Client: The target is the Josephin domain of a putative ataxin-3 homolog from Oryza sativa subsp. japonica.

Target sequence: GGLLYHEVQEGKLCAVHCVNTTLQGPFFSEFDLSALAVDLDQRERQVMSEGAAGAATTAAGDFLAEGEGSHNVSLGGDFSIQVLQKALEVWDLQVIPLDSPDVGSCLFDPELETAFICHLQDHWFCIRKVNGEWYNFNSLYPAPEHLSKFYLSAFIDTLKGSGWSIFAVRGNFPKECPMATEGS

Starting minibinder: LPSAEALGIIVELSFDGTLVIEPPEERREEFERSGELWRAAAEEAVERYAGHPRARRFFFIVL

Predicted starting complex, target first:
Amino acid sequence: GGLLYHEVQEGKLCAVHCVNTTLQGPFFSEFDLSALAVDLDQRERQVMSEGAAGAATTAAGDFLAEGEGSHNVSLGGDFSIQVLQKALEVWDLQVIPLDSPDVGSCLFDPELETAFICHLQDHWFCIRKVNGEWYNFNSLYPAPEHLSKFYLSAFIDTLKGSGWSIFAVRGNFPKECPMATEGS
Amino acid sequence: LPSAEALGIIVELSFDGTLVIEPPEERREEFERSGELWRAAAEEAVERYAGHPRARRFFFIVL
Repeated sequence: GGLLYHEVQEGKLCAVHCVNTTLQGPFFSEFDLSALAVDLDQRERQVMSEGAAGAATTAAGDFLAEGEGSHNVSLGGDFSIQVLQKALEVWDLQVIPLDSPDVGSCLFDPELETAFICHLQDHWFCIRKVNGEWYNFNSLYPAPEHLSKFYLSAFIDTLKGSGWSIFAVRGNFPKECPMATEGS
Repeated sequence: LPSAEALGIIVELSFDGTLVIEPPEERREEFERSGELWRAAAEEAVERYAGHPRARRFFFIVL
């Protein structure tokens, strides 16, 4: 036996679902990711103000300044890779682009990884190994979809060819969801 | 797709609104490798708890 955790989106919160299914538990809410996005936006504004001596603000920008300058969440609720990375760093997990020299070499074997997160336009989803089997935890699907190890590499190649940005997630993943701890 | 009774799944609602789905013992291996069966099970679990104020479309799936 084992346990799979899946979230089905009913709105535009696929990043929340992606992070939670990467971790295999309901660890983050939309408010948690939004708070991370705000914190990252605030740090970015501080860096910009230190580098730009003149503050050029539009007449309308005062009431839109917070939302107008965000690179970490869109008006539609699409979170940046930096937000997902920051959330996963709470668990000491690293997010590494597949097109990085460290990953995209001829030595790359996706079966040796534990999880991937994938992004195109406004959608994030997770592919994750659980108990030795791979699953597509796309929150647009009503349930996780099993991926045989023989299809994993081809599926990743298809995603790359279709324009998806793919990141490997590495580190110490939670062993099981805290709700399934009765047997310890 | 058959109904939950034909599927034989056990569904429980956790405190945080997550639905816990367990396949029938005799079909466990079949469910573990069939996205279609899990999709049917997830939809039935949602229907069983339709209208419940705490229920969400989040699932723990017992393998």

Consultant: All structures and binding outcomes here are computed predictions rather than measurements.

Client: What does E32A do to the binder?

Consultant: Glu32, in the first helix, only grazes the target's Tyr135 and His146. The mutation is predicted to improve binding greatly, making this the running best. Ala32 forms a backbone hydrogen bond to Tyr135, while binder Arg33 and Phe60 gain target His146 and Pro26, respectively. A small, uncharged residue probably lets the helix settle closer.

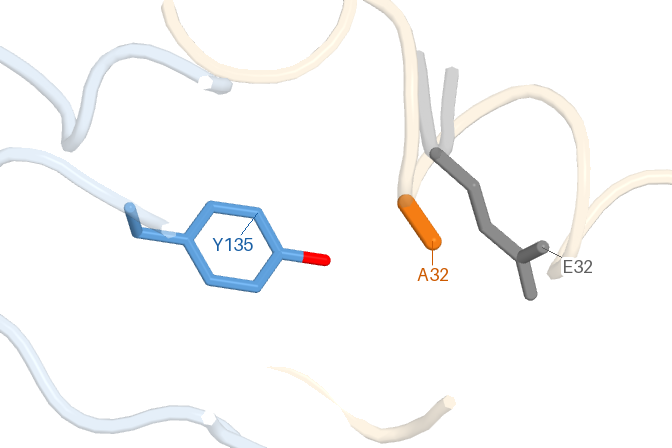
E32A beside target Tyr135, with the old side chain gray, the new one orange and the target blue. These views use one predicted model apiece and draw its polar contacts as dashes; a bond that most other predictions lack is treated as absent in the text.

Client: How about F58R+F60R?

Consultant: Both sit in the third strand. Phe58 touches target Tyr5, Glu7 and His17; Phe60 touches target Leu3, Tyr5, Pro26, Cys177 and Met179. The mutant scores about level with the running best and is not kept. Arg58 exchanges His17 for Pro26. Arg60 loses Pro26 and Met179 but forms a salt bridge with target Glu182, which may offset the lost packing.

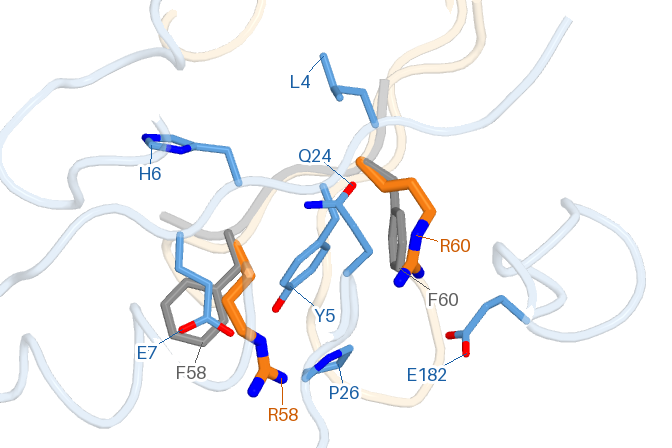
F58R+F60R with target Tyr5, Glu7, Pro26 and Glu182.

Client: And R33L+W38E?

Consultant: Arg33 pairs with target Glu133 and leans on His146, while Trp38, in the second helix, covers target Leu4, Ala143 and Pro144. The combination is computed to be strongly unfavorable and is dropped. No reliable bound arrangement emerges, so there are no new contacts to read. Removing a salt bridge or putting charge on a nonpolar patch could each be responsible.

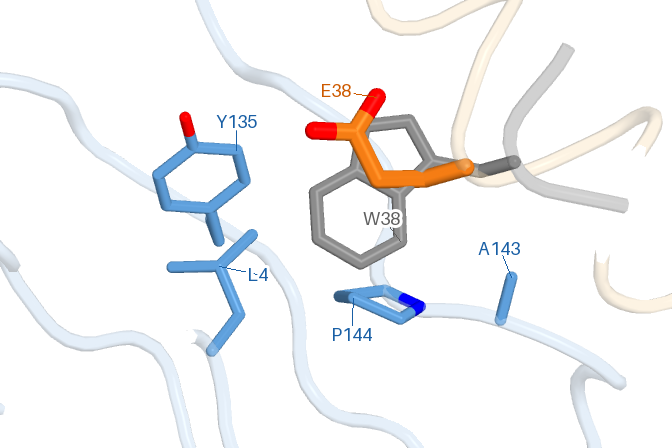
W38E with target Leu4, Tyr135, Ala143 and Pro144.

Client: What happens with F60I+V62F?

Consultant: Phe60 occupies the target patch around Leu3, Tyr5 and Met179, and Val62, further along the strand, touches Leu3. This probably scores below the running best, which stays. Ile60 loses target Pro26 and Met179 while gaining Ala180, and Phe62 still reaches only Leu3. Isoleucine may fill the patch less well, but the two effects cannot be separated.

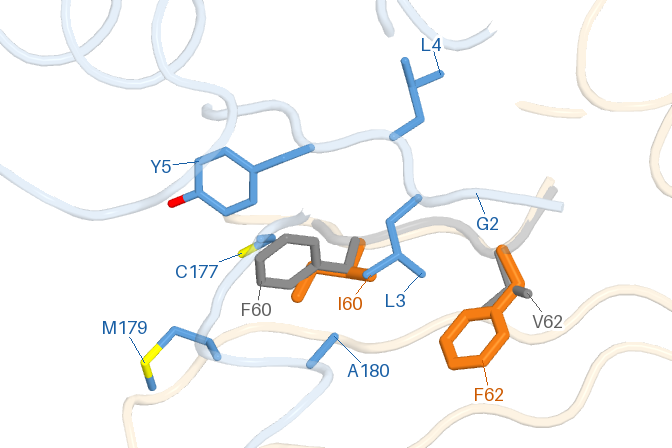
F60I+V62F with target Leu3, Tyr5, Met179 and Ala180.

Client: What about F58R alone?

Consultant: Phe58 lies against target Tyr5, Glu7 and His17. Predicted binding is essentially unchanged, so phenylalanine stays. Arg58 keeps Tyr5 and Glu7 and trades His17 for Pro26, suggesting that its long side chain can stand in for the ring.

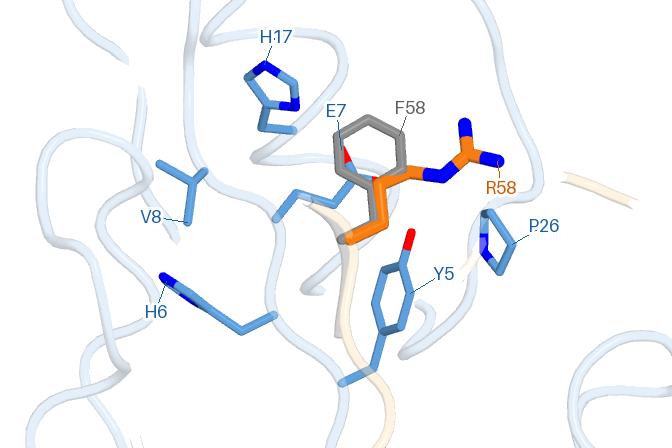
F58R with target Tyr5, Glu7, His17 and Pro26.

Client: How does A32F+W38M fare?

Consultant: Ala32 has its backbone bond to target Tyr135, and Trp38 rests on target Leu4, Ala143 and Pro144. This mutant scores above the running best and replaces it. Phe32 only brushes target Tyr135 and His146, Met38 keeps Ala143 and Pro144, and binder Ile61 gains Pro144. Flexible methionine may fit more easily, but several contacts are lost, and neither mutation can be credited from this pair alone.

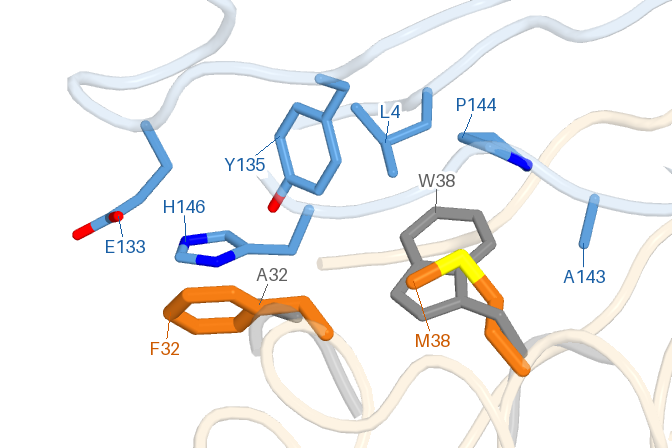
A32F+W38M with target Leu4, Tyr135, Ala143, Pro144 and His146.

Client: What does E12R do?

Consultant: Glu12, in the first strand, has no lasting contact with the target. The charge reversal is computed to be about neutral and is not carried forward. Arg12 finds no steady partner either, which may be why it matters so little here.

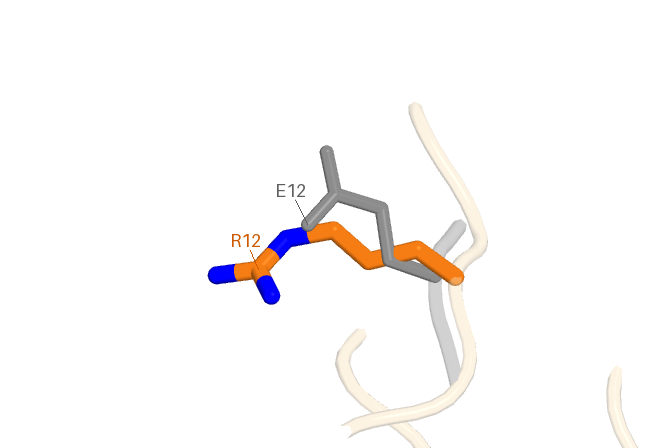
E12R, with no target residue close enough to be drawn.

Client: And L63Y?

Consultant: Leu63 ends the third strand, bonding backbone to backbone with target Gly2 and touching Leu3 and Asn131. The mutant scores roughly even with the running best, so leucine remains. Tyr63 keeps those contacts, adds target Gly1, Leu4 and Val130, and hydrogen bonds to Glu176. Extra contacts need not mean better predicted binding.

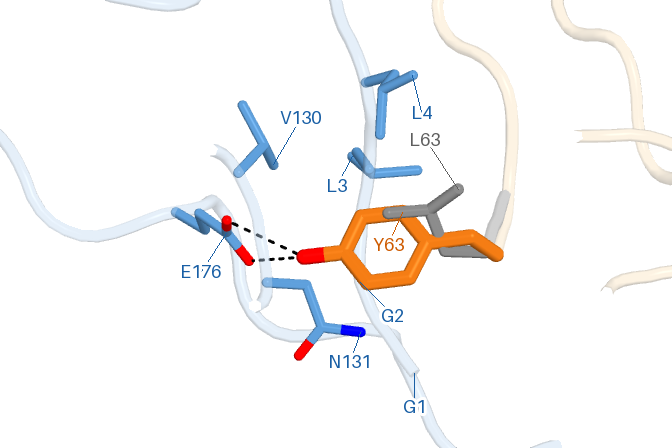
L63Y with target Gly2, Leu4, Val130, Asn131 and Glu176.

Client: What comes of E12R+F58R?

Consultant: Glu12 has no steady partner, and Phe58 meets target Tyr5, Glu7 and His17. Together the mutations are predicted to improve binding, and both enter the running best. Arg12 now forms a salt bridge with target Glu182, while Arg58 touches Tyr5, Glu7 and Pro26. Added positive charge may suit these acidic target residues, though neither mutation helps alone in the earlier mutants.

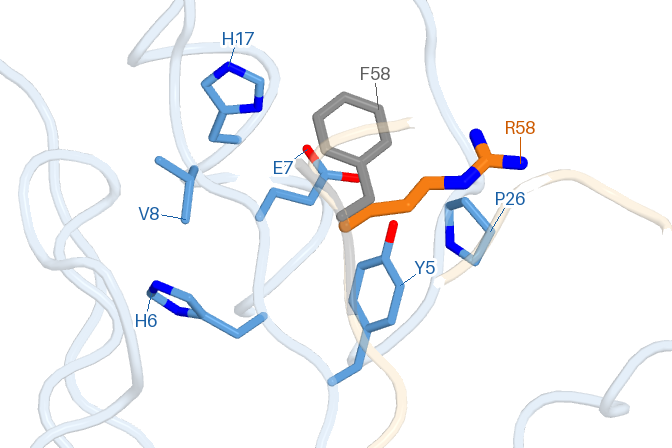
F58R with target Tyr5, Glu7, His17 and Pro26.

Client: How about L1M+V62E?

Consultant: The binder's Leu1 makes no stable contact, while Val62 sits against target Leu3. The mutant scores far below the running best and is discarded. Met1 stays unengaged, and Glu62 leaves Leu3 for target Ala180. The likelier cause is a charge replacing a nonpolar, strand-favoring residue, although that mutation is not isolated.

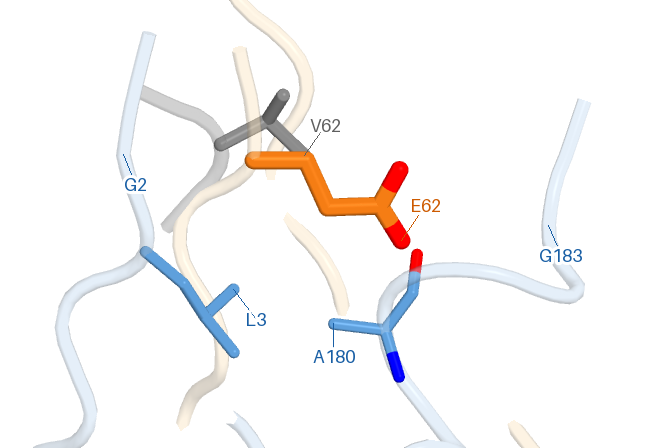
V62E with target Gly2, Leu3, Ala180 and Gly183.

Client: And V62P?

Consultant: Again the valine starts against target Leu3. Proline is predicted to impair binding, so valine stays. Pro62 still touches Leu3, but binder Arg33 loses target Glu133 and His146. Proline lacks a backbone amide hydrogen and fits strands poorly, so it may distort this one and shift the binder.

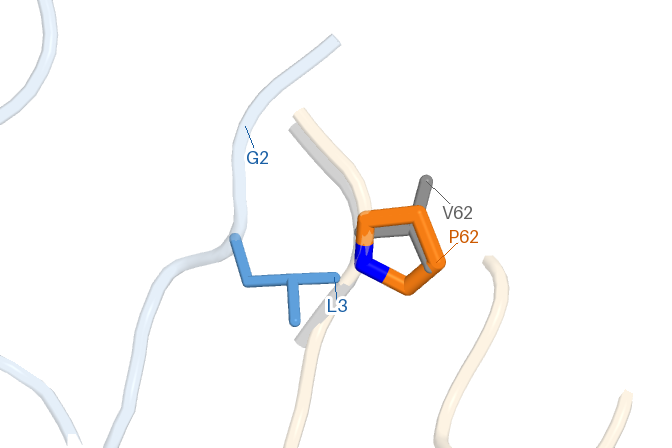
V62P with target Gly2 and Leu3.

Client: What does S14Y bring?

Consultant: Ser14, in the first strand, touches target Glu182. The computed effect is negligible, and the running best stands. Tyr14 reaches target Met179 and Ala180 instead, while contacts elsewhere come and go, perhaps cancelling out.

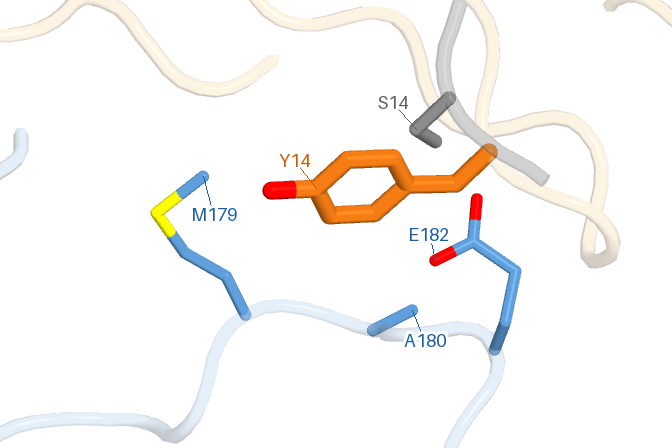
S14Y with target Met179, Ala180 and Glu182.

Client: What about F32A?

Consultant: In the running best, Phe32 rests on target Leu4 and Tyr135. Returning to alanine is computed to be favorable and is carried forward. Ala32 regains the backbone bond to Tyr135, binder Met38 reaches Leu4, and binder Phe60 recovers target Pro26. Alanine now outscores both glutamate and phenylalanine, so small size probably matters. This also hints that W38M drives the gain in A32F+W38M.

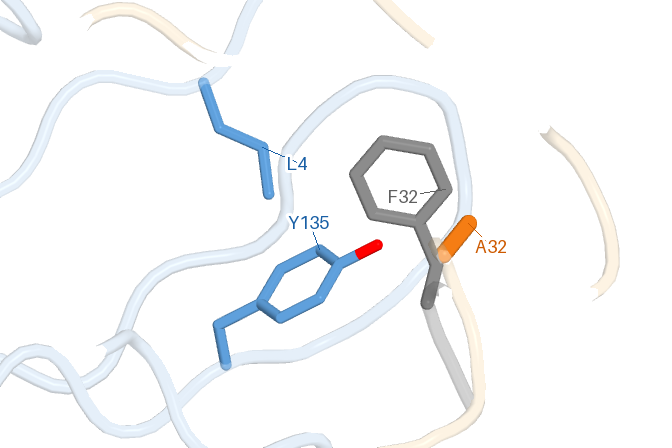
F32A with target Leu4 and Tyr135.

Client: How does F15E+F60R do?

Consultant: Phe15, in a loop, has no regular target partner; Phe60 contacts target Leu3, Tyr5, Pro26 and Met179. The pair is computed to be probably unfavorable and is left out. Glu15 finds no partner, Arg60 loses Pro26, and binder Arg39 loses its salt bridge to target Glu145. Poorer packing at position 60 may contribute.

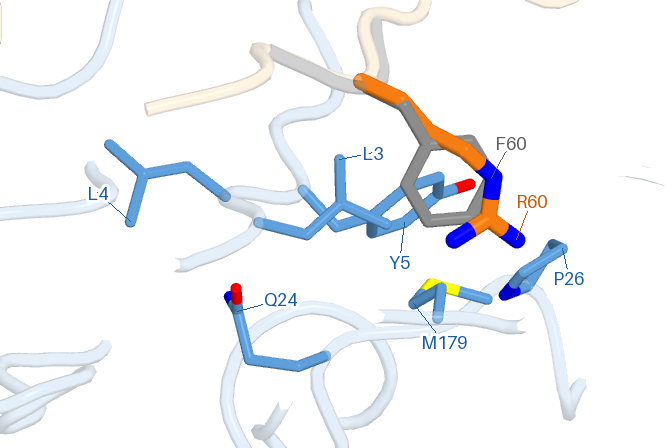
F60R with target Leu3, Tyr5, Pro26 and Met179.

Client: And F60R by itself?

Consultant: Phe60 starts on the same patch. This mutant scores below the running best, so the ring stays. Arg60 keeps target Leu3 and Tyr5 but swaps Pro26 and Met179 for Cys177 and Ala180. This largely nonpolar surface seems to prefer phenylalanine. In the neutral F58R+F60R mutant, Arg60 has a possibly compensating salt bridge to target Glu182; here binder Arg12 takes that partner.

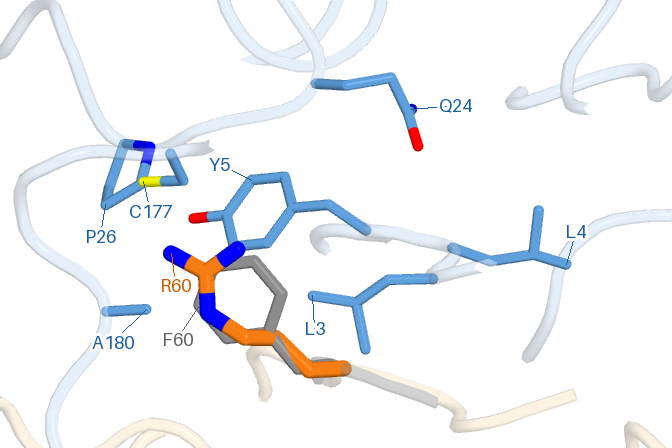
F60R with target Leu3, Tyr5, Pro26, Cys177 and Ala180.

Client: What happens with L19I+R58F?

Consultant: Leu19, in the second strand, has no persistent target contact, and Arg58 touches target Tyr5 and Glu7. The mutant scores about the same as the running best and is not adopted. Ile19 remains unengaged, while Phe58 keeps both contacts and adds target His17. Position 58 appears to accept either side chain.

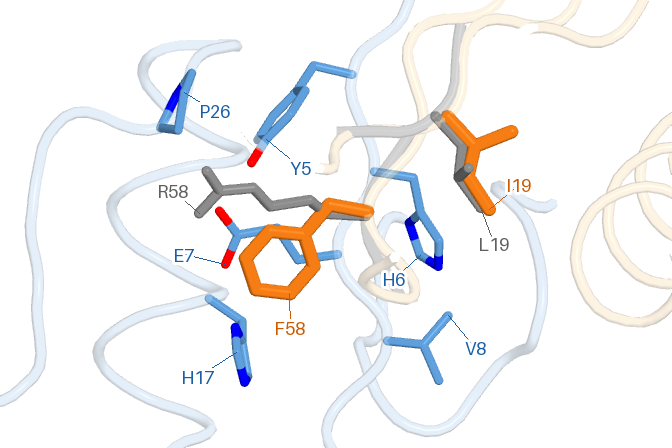
L19I+R58F with target Tyr5, Glu7, His17 and Pro26.

Client: Which design is best overall?

Consultant: The one carrying E12R+E32A+W38M+F58R, which scores far above the start and has a confidently predicted interface.

Its sequence is: LPSAEALGIIVRLSFDGTLVIEPPEERREEFARSGELMRAAAEEAVERYAGHPRARRRFFIVL

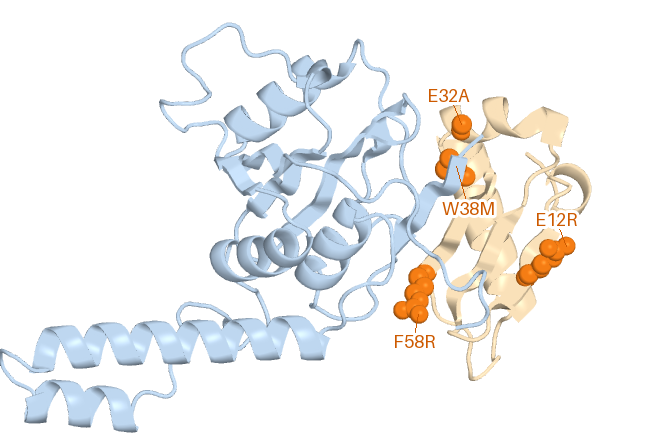
The whole final complex, with the target pale blue, the binder pale orange and side chains that differ from the start as orange spheres.

Client: What does this target want from a binder?

Consultant: The predictions favor a strand paired with the target's N-terminal segment: binder Arg57, Phe59, Ile61 and Leu63 make backbone hydrogen bonds to target Val8, His6, Leu4 and Gly2, respectively. Along it, they favor phenylalanine at 60, against target Leu3, Tyr5, Pro26 and Met179, and a nonpolar strand former such as valine at 62. Position 58 takes phenylalanine or arginine, with a gain seen only when Arg58 and Arg12 arrive together.

In the helices, they favor small alanine at 32 beside target Tyr135 and, apparently, methionine at 38 against target Leu4. Binder Arg33 and Arg39 supply salt bridges to target Glu133 and Glu145.

They argue against glutamate or bulk at 32, proline at 62 and arginine without a charged partner at 60. Glutamate at 38 or 62 and the loss of Arg33 also look risky, though that evidence comes only from paired mutations.